# Shaping an antibody against a fungal BolA-like protein

A lone tyrosine stands out among the serines, alanines and charged residues of a helical patch on the BolA-like protein from Agaricomycetes. That patch is the target of the antibody Fv followed here. Every structure and every effect on binding comes from computation, not from experiment.

Target sequence: MSAQSPPTSSSSEGPVAKSIKEKLTSLLRPSELTVTNDSWQHRHHAAMRAQGGGNGETHFTVQVVSEEFKGKTTMQRHRMIYSALSDEMSAGLHALSLKTKTSEELRKAEEGRTQS

Starting antibody: VH: EVQLQQSGPELVQPGASVKISCKTSGYTFTLYTMHWVKQSHGKSLEWIGGIDPKKGETSYKQSFKDKATLTVDKSSSTAYMELNSLTSEDSAVYYCATSNMKYWGQGTLVTVSA VL: DILLTQSPAILSVSPGERVSFSCRASQSVYQLLHWFQQRINGSPRLLIEYAYMLASGIPSRFSGSGSGTDFTLTINSVESEDIADYYCQQNRNGLRTFGSGTKLEIK

The predicted pose of the binder on its target:
């Protein structure tokens, strides 16, 4: 380990988080993508304890902004993401919390905040 | 569009080996496990194994560990399965499939005859 | 080893009938259970992912249900193009198992 690690937002990122980011970047070409490991909130779950609970990659929140979502319902958007992550689900990923938007939907959400 | 194009049929003698190819296009090859499936005539589908194309890591059904060898060539986006020491029990159609098996090759018929 | 038992082996129906296919796992696979269709001379085709999720391009007459060990594929109103073999598949822990299949026939 070097005396100075490269500064990255993913310095504590495990292999599942990296795989999710790579797959969703390729699938959705997002303008924004945040993959947050929430597994620490579920450490008392038996499956997490059996997995050791170290990098504990069983629960994630994904925030993604992509034009690939235009014309798709929330259910269709979630299906796209779940379908892409079969390797991760197979390996023990228990839950994904998904927040999906187009750029227009993000702009409207920001306008609501500015006006209030 | 995603395509998985397999190599053509093989007629081989017992004891020989064959290497089946699965050339892919239309998706990012290195991101999804490539799976291989056997189907003997009139029988169910049987999972052989899978390979992580990025790292080359493999997993196999126990019964295929000494029969099949899975490899990839990242530069050509092609997956391979080699079957060794062929017997009549290995005569089947073999498929490649990826992305939770949403995408399948057309199948490769292997016939092992005396 | 997670075994998948499909029943019955053969379903014989008339067009327009509602039919259900059963798949039982020898131990829990949670919702990691997928359904495939295979027409004669064709490659398998993914119908349902994760017990419920209709795959892209699949007609809405197909649906799936279940979790744990008991799963069902349903065709609401069978059409002649649905004549095929149907397989369930699980992928818990990175290993995959197919069921023995159910053949759908027209009376």
């Amino acid at each position: 380990m070097s005396a100075q690690s490269p500064p990255t937002s993913s310095s504590s990122e495990g292999p599942v988080a990296k795989s999710i980011k790579e797959k969703l970047t390729s699938l959705l070409r997002p303008s924004e993508l945040t993959v947050t490991n929430d597994s620490w909130q579920h450490r008392h779950h038996a499956a997490m304890r059996a997995q050791g609970g170290g990098n504990g990659e069983t629960h994630f929140t994904v925030q993604v902004v992509s034009e690939e979502f235009k014309g798709k319902t929330t259910m269709q958007r979630h299906r796209m993401i779940y379908s892409a992550l079969s390797d991760e689900m197979s390996a023990g990923l228990h839950a994904l919390s998904l927040k999906t938007k187009t750029s227009e939907e993000l702009r409207k959400a920001e306008e609501g905040r500015t006006q209030s | 569009e995603v395509q998985l194009q397999q190599s053509g049929p093989e007629l081989v003698q017992p004891g020989a080996s064959v290497k089946i190819s699965c050339k892919t296009s239309g998706y990012t090859f290195t991101l999804y496990t490539m799976h291989w499936v056997k189907q003997s005539h009139g029988k169910s589908l049987e999972w052989i194994g899978g390979i992580d194309p990025k790292k080359g890591e493999t997993s196999y059904k126990q019964s295929f560990k000494d029969k099949a060898t899975l490899t990839v060539d990242k530069s050509s986006s092609t997956a391979y399965m080699e079957l060794n020491s062929l017997t009549s029990e290995d005569s089947a159609v073999y498929y490649c499939a990826t992305s939770n098996m949403k995408y399948w090759g057309q199948g490769t018929l292997v016939t092992v005859s005396a | 080893d997670i075994l998948l038992t499909q029943s019955p082996a053969i379903l014989s129906v008339s067009p327009g009938e509602r039919v259900s296919f059963s798949c039982r796992a020898s131990q829990s696979v949670y919702q990691l259970l997928h359904w495939f269709q295979q027409r004669i001379n064709g490659s398998p085709r993914l119908l349902i992912e994760y017990a419920y999720m209709l795959a892209s391009g699949i007609p809405s007459r197909f649906s799936g249900s279940g979790s744990g060990t008991d799963f069902t594929l349903t065709i609401n109103s069978v059409e002649s193009e649905d004549i095929a073999d149907y397989y369930c598949q699980q992928n818990r822990n990175g290993l995959r198992t197919f069921g023995s299949g159910t053949k759908l026939e027209i009376k």

Numbering runs sequentially along each chain and follows no antibody scheme. The heavy chain meets target E22, K23 and S26 on one helix, along with A84, S86 and D87. The light chain reaches from target R79 past the tyrosine, Y82, to M89 and S90. Each trial starts from the baseline, meaning the best design so far, and is judged against it.

## 1. Heavy-chain T33→E / light-chain L54→T

This pair brings a large predicted loss. Heavy-chain T33 hydrogen-bonds to target D87 through both backbone and side chain, while the backbone of light-chain L54 bonds to target R79. The variant cannot be placed reliably. A glutamate beside D87 plausibly repels it, but neither change is tested alone.

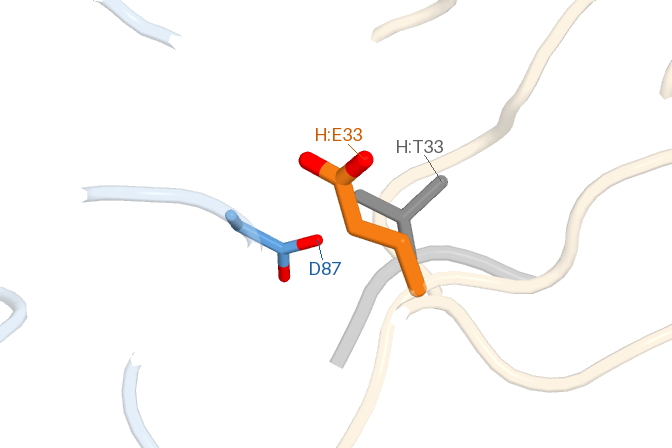
Heavy-chain T33→E beside target D87, with the old side chain gray, the new one orange and the target blue. Dashes in these pictures mark polar contacts in a single prediction; the discussion ignores those that don't recur across predictions.

## 2. Light-chain Y50→R

Arginine comes out behind in the prediction. The tyrosine hydrogen-bonds to the backbone of target Y82 and rests against Y82, S86 and M89. A flexible, charged side chain probably replaces that flat ring poorly, though its own contacts are uncertain.

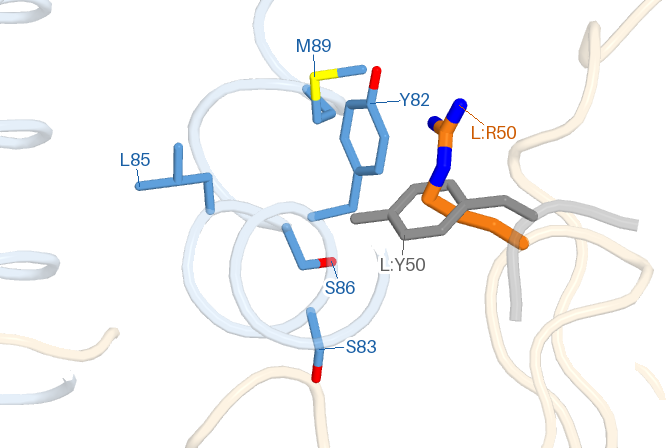
Light-chain Y50→R with target Y82, S86 and M89.

## 3. Heavy-chain Y32→V/S99→E

Together these changes are predicted to destabilize the complex greatly. Heavy-chain Y32 lies against target K23 and A84, linking separate helices, whereas heavy-chain S99 only grazes target S83 and S86. With no dependable structure for the variant, the missing ring and the added charge both remain suspects.

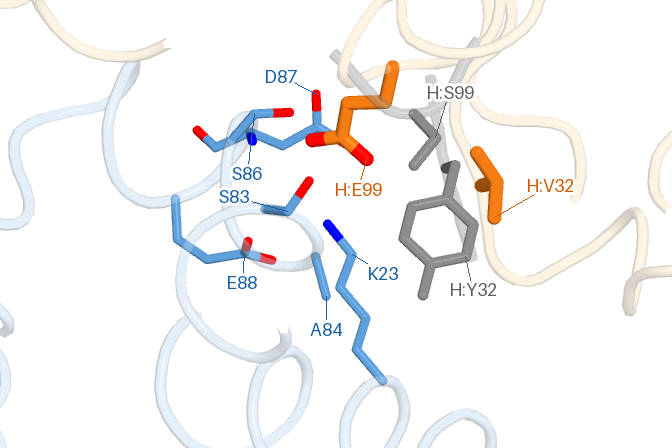
Heavy-chain Y32→V/S99→E, overlaid on the earlier pose, near target K23, S83, A84 and S86.

## 4. Light-chain Y50→D/M53→L

The variant falls far behind in the prediction. In the baseline, light-chain Y50 and M53 both lean on target Y82, and the methionine also meets target R79. Aspartate seems too short and polar to stand in for the ring, but the new arrangement is unresolved and leucine may share the cost.

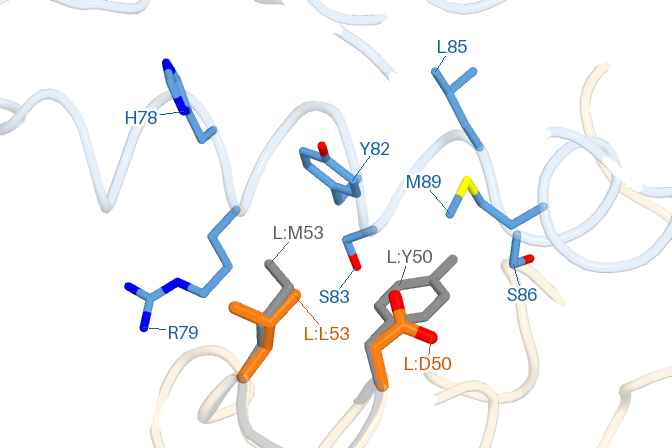
Light-chain Y50→D/M53→L, overlaid on the earlier pose, near target R79, Y82 and M89.

## 5. Heavy-chain Y32→T

This single change gives a large predicted loss. No trustworthy pose emerges, but threonine is probably too small to span target K23 and A84 as tyrosine does. Unlike trial 3, this trial isolates the importance of the position.

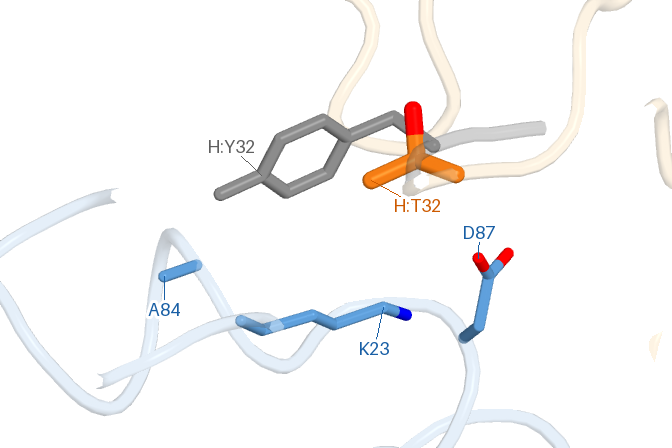
Heavy-chain Y32→T with target K23, A84 and D87.

## 6. Light-chain L32→I/Y50→F

The pair is predicted to destabilize the complex. Light-chain F50 keeps target M89 but loses the hydrogen bond to Y82 and the packing against Y82 and S86. Light-chain I32 touches target S90 instead of M89.

Elsewhere, light-chain N91 and G94 lose their backbone bonds to target S90, although N91 gains a side-chain bond. Heavy-chain N100 trades packing against target S86 for a bond to S83. The tyrosine hydroxyl may help seat the interface, but the isoleucine could also cause these shifts.

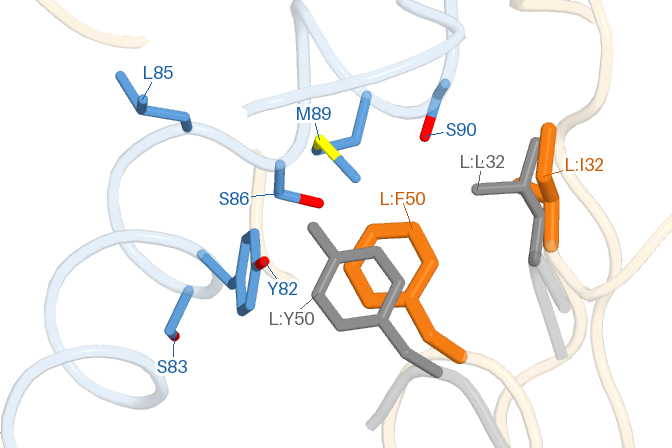
Light-chain L32→I/Y50→F with target Y82, S86, M89 and S90.

## 7. Heavy-chain L31→S / light-chain N91→I

The prediction puts this variant far behind. Heavy-chain L31 rests on target E22 and K23, and the backbone of light-chain N91 bonds to target S90. Serine offers less packing surface and branched isoleucine might distort its loop, but there is no reliable structure to check either idea.

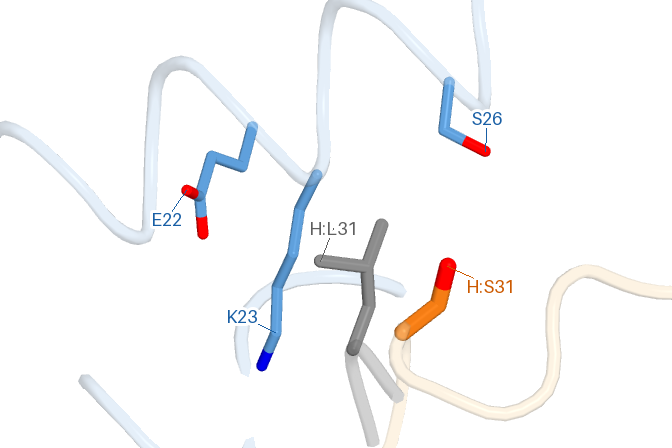
Heavy-chain L31→S, overlaid on the earlier pose, near target E22, K23 and S26.

## 8. Light-chain G94→N

Asparagine comes out ahead in the prediction and enters the baseline. It keeps glycine's backbone hydrogen bond to target S90, adds a backbone-to-backbone bond with that residue, and packs against target A91. Glycine is unusually flexible, so a side chain here may steady the loop while adding contact surface.

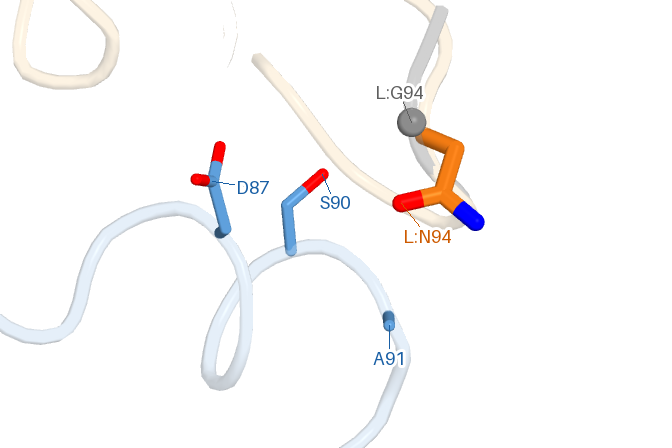
Light-chain G94→N with target D87, S90 and A91.

## 9. Heavy-chain L31→D

Aspartate is predicted to destabilize the complex severely. Its placement is uncertain, but it removes the leucine that covers target E22 and K23 and could repel E22. Those charged residues have hydrocarbon stems, which may explain why a nonpolar partner suits them, in keeping with trial 7.

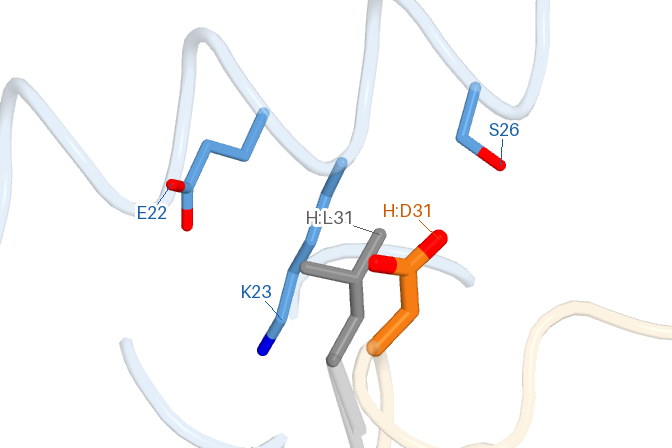
Heavy-chain L31→D, overlaid on the earlier pose, near target E22, K23 and S26.

## 10. Heavy-chain S99→D

The result is a large predicted loss. In the current baseline, the backbone of heavy-chain S99 hydrogen-bonds to target S86. Aspartate loses that bond and only brushes target S83, A84 and S86, and a new bond from heavy-chain K102 to target S83 does not compensate. The position may have room only for a small side chain.

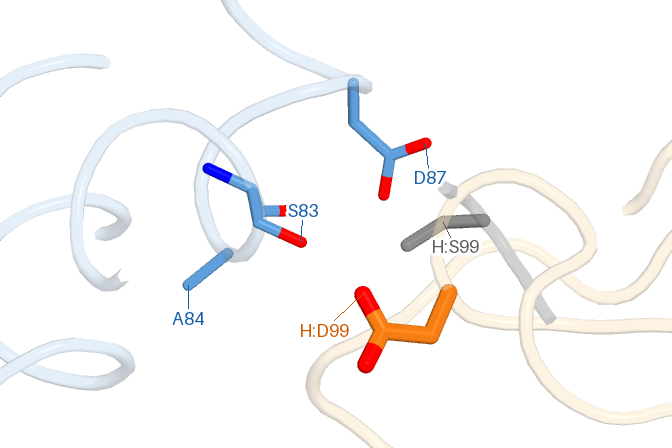
Heavy-chain S99→D with target S83, A84 and D87.

## 11. Heavy-chain Y32→S / light-chain N91→S

These serines come out far behind in the prediction. They replace the ring lying on target K23 and A84 and an asparagine that now both bonds to and packs against target S90. The new contacts cannot be assigned, but trial 5 suggests that losing the ring could be enough.

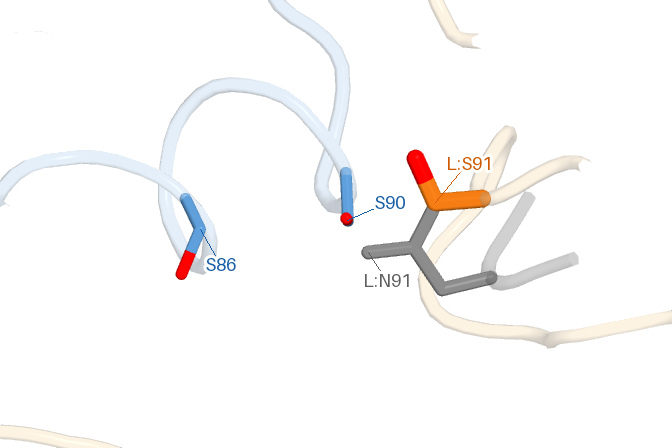
Light-chain N91→S with target S86 and S90.

## 12. Heavy-chain N100→D / light-chain Y30→N

The prediction is about level, so the baseline stays. Heavy-chain N100 hydrogen-bonds to the backbone and side chain of target S83, while aspartate merely packs there. Light-chain position 30 loses its contact with target Q51, and light-chain E49 stops packing against target S83. The contacts do not explain why this costs so little.

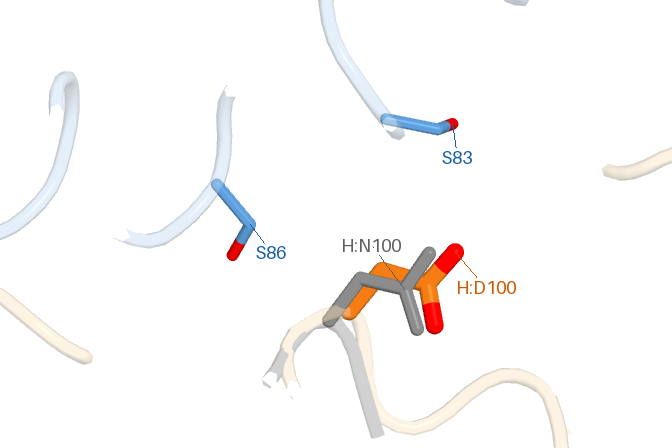
Heavy-chain N100→D with target S83 and S86.

## 13. Heavy-chain Y32→A / light-chain Y50→L

Replacing both tyrosines produces a large predicted loss. The heavy chain gives up its ring against target K23 and A84, and the light chain its ring and hydroxyl at target Y82. No convincing pose results, and earlier trials suggest that both changes contribute.

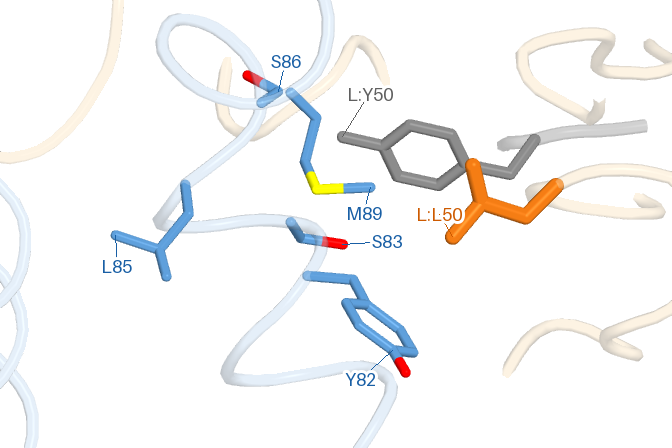
Light-chain Y50→L with target Y82, S86 and M89.

## 14. Heavy-chain S99→N / light-chain Y50→I

This combination is predicted to destabilize the complex greatly. Heavy-chain N99 loses the backbone bond to target S86 and hardly reaches S83. Light-chain I50 only skims target Y82, without tyrosine's hydrogen bond or its packing against M89. Light-chain M53 gains contact with target S83, apparently too little to offset these losses.

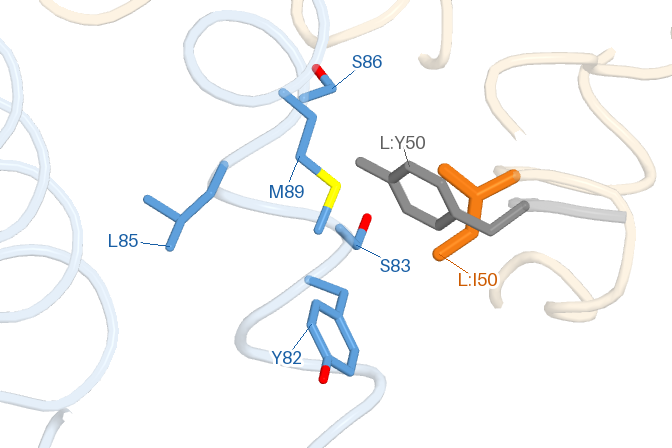
Light-chain Y50→I with target Y82, S83 and M89.

## 15. Light-chain L32→P/R92→K

The pair lands far behind in the prediction. Proline loses leucine's packing against target M89, while lysine, like the arginine before it, scarcely meets target S90. Proline, which also restricts the backbone, is the likelier cause, though the trial does not separate the changes.

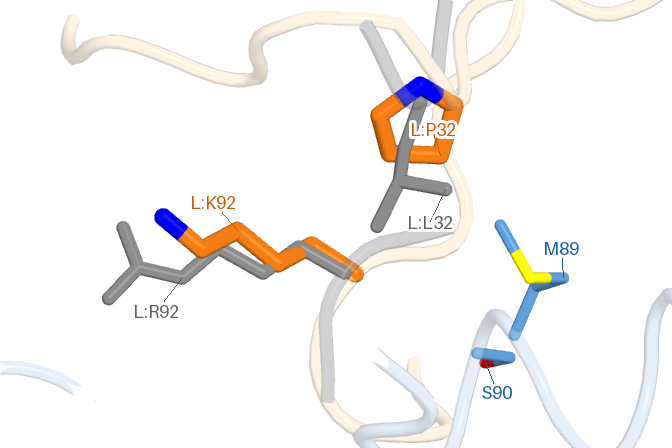
Light-chain L32→P/R92→K with target M89 and S90.

## 16. Heavy-chain T33→S/D52→Y

These changes yield a predicted gain, and both join light-chain N94 in the baseline. Serine preserves threonine's backbone and side-chain hydrogen bonds to target D87. Heavy-chain D52 has no stable target contact, whereas tyrosine packs against D87. Added packing and less negative charge near that aspartate are plausible reasons, but the credit belongs to the pair.

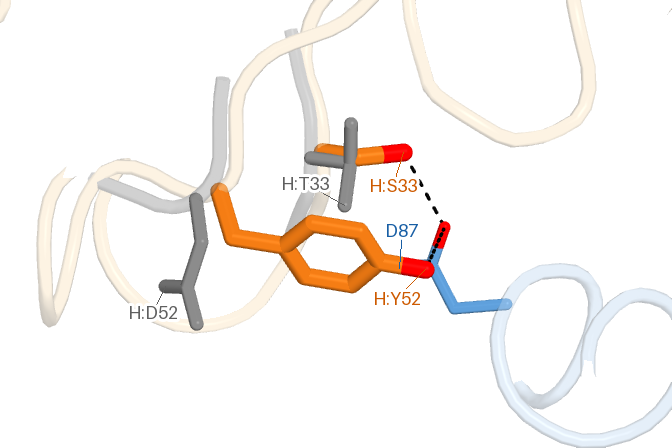
Heavy-chain T33→S/D52→Y with target D87.

## 17. Heavy-chain Y32→W / light-chain N94→Q

The variant roughly ties in the prediction and is not carried forward. Tryptophan still lies against target K23 and replaces packing against A84 with a hydrogen bond to its backbone. Glutamine reproduces asparagine's contacts with target S90 and A91. Both positions appear to accept a larger relative with similar chemistry.

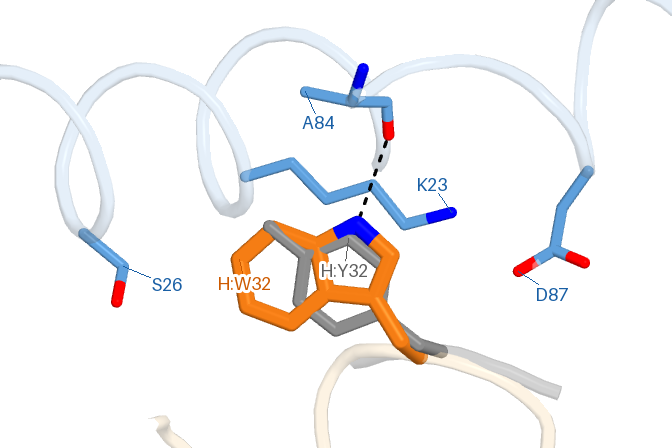
Heavy-chain Y32→W with target K23, S26, A84 and D87.

## 18. Light-chain S56→T

Predicted binding is essentially unchanged, and the baseline keeps its serine. Neither residue makes a lasting contact with the target, so the extra methyl group presumably has little to act on.

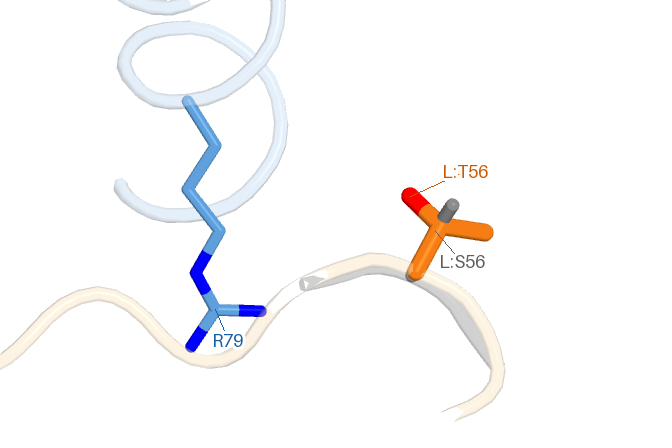
Light-chain S56→T with target R79.

## The resulting design

The best design is the one from trial 16, carrying heavy-chain T33→S/D52→Y and light-chain G94→N. It comes out far ahead of the start in the prediction, and its interface is modelled with confidence.

Final antibody: VH: EVQLQQSGPELVQPGASVKISCKTSGYTFTLYSMHWVKQSHGKSLEWIGGIYPKKGETSYKQSFKDKATLTVDKSSSTAYMELNSLTSEDSAVYYCATSNMKYWGQGTLVTVSA VL: DILLTQSPAILSVSPGERVSFSCRASQSVYQLLHWFQQRINGSPRLLIEYAYMLASGIPSRFSGSGSGTDFTLTINSVESEDIADYYCQQNRNNLRTFGSGTKLEIK

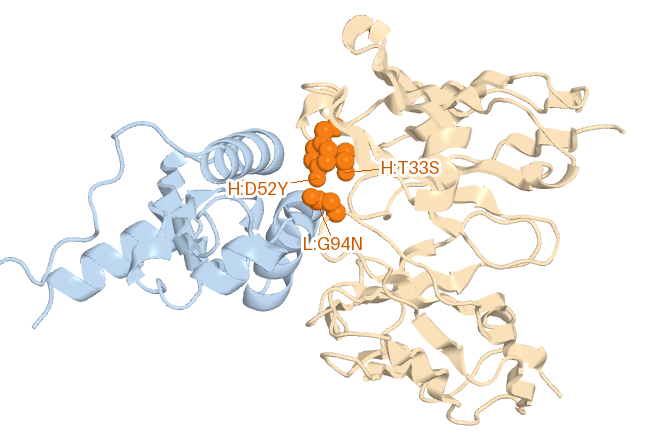
The whole final complex, with the target pale blue, the antibody pale orange and the side chains that differ from the start as orange spheres.

## What this target wants from a binder

The predictions favor aromatic anchors on both chains. Light-chain position 50 does best with tyrosine, whose ring meets target Y82 and M89 and whose hydroxyl bonds to the Y82 backbone. Heavy-chain position 32 favors a large ring across target K23 and A84, with tryptophan apparently an acceptable substitute for tyrosine. Leucines flank these anchors, heavy-chain L31 against target E22 and K23 and light-chain L32 against target M89.

Around target D87, the favored combination is a small hydroxyl side chain at heavy-chain 33 with tyrosine at heavy-chain 52. At target S90 and A91, the models favor backbone hydrogen bonds from light-chain 91, 93 and 94, with an amide side chain at 94. Heavy-chain 99 does best as serine, while heavy-chain 100 and light-chain 30 and 56 appear to tolerate the changes tried.

The predictions argue against shrinking either anchor, enlarging heavy-chain 99, or placing an acid at heavy-chain 31 or 99. On the weaker evidence of paired changes, they also discourage glutamate at heavy-chain 33 and proline at light-chain 32.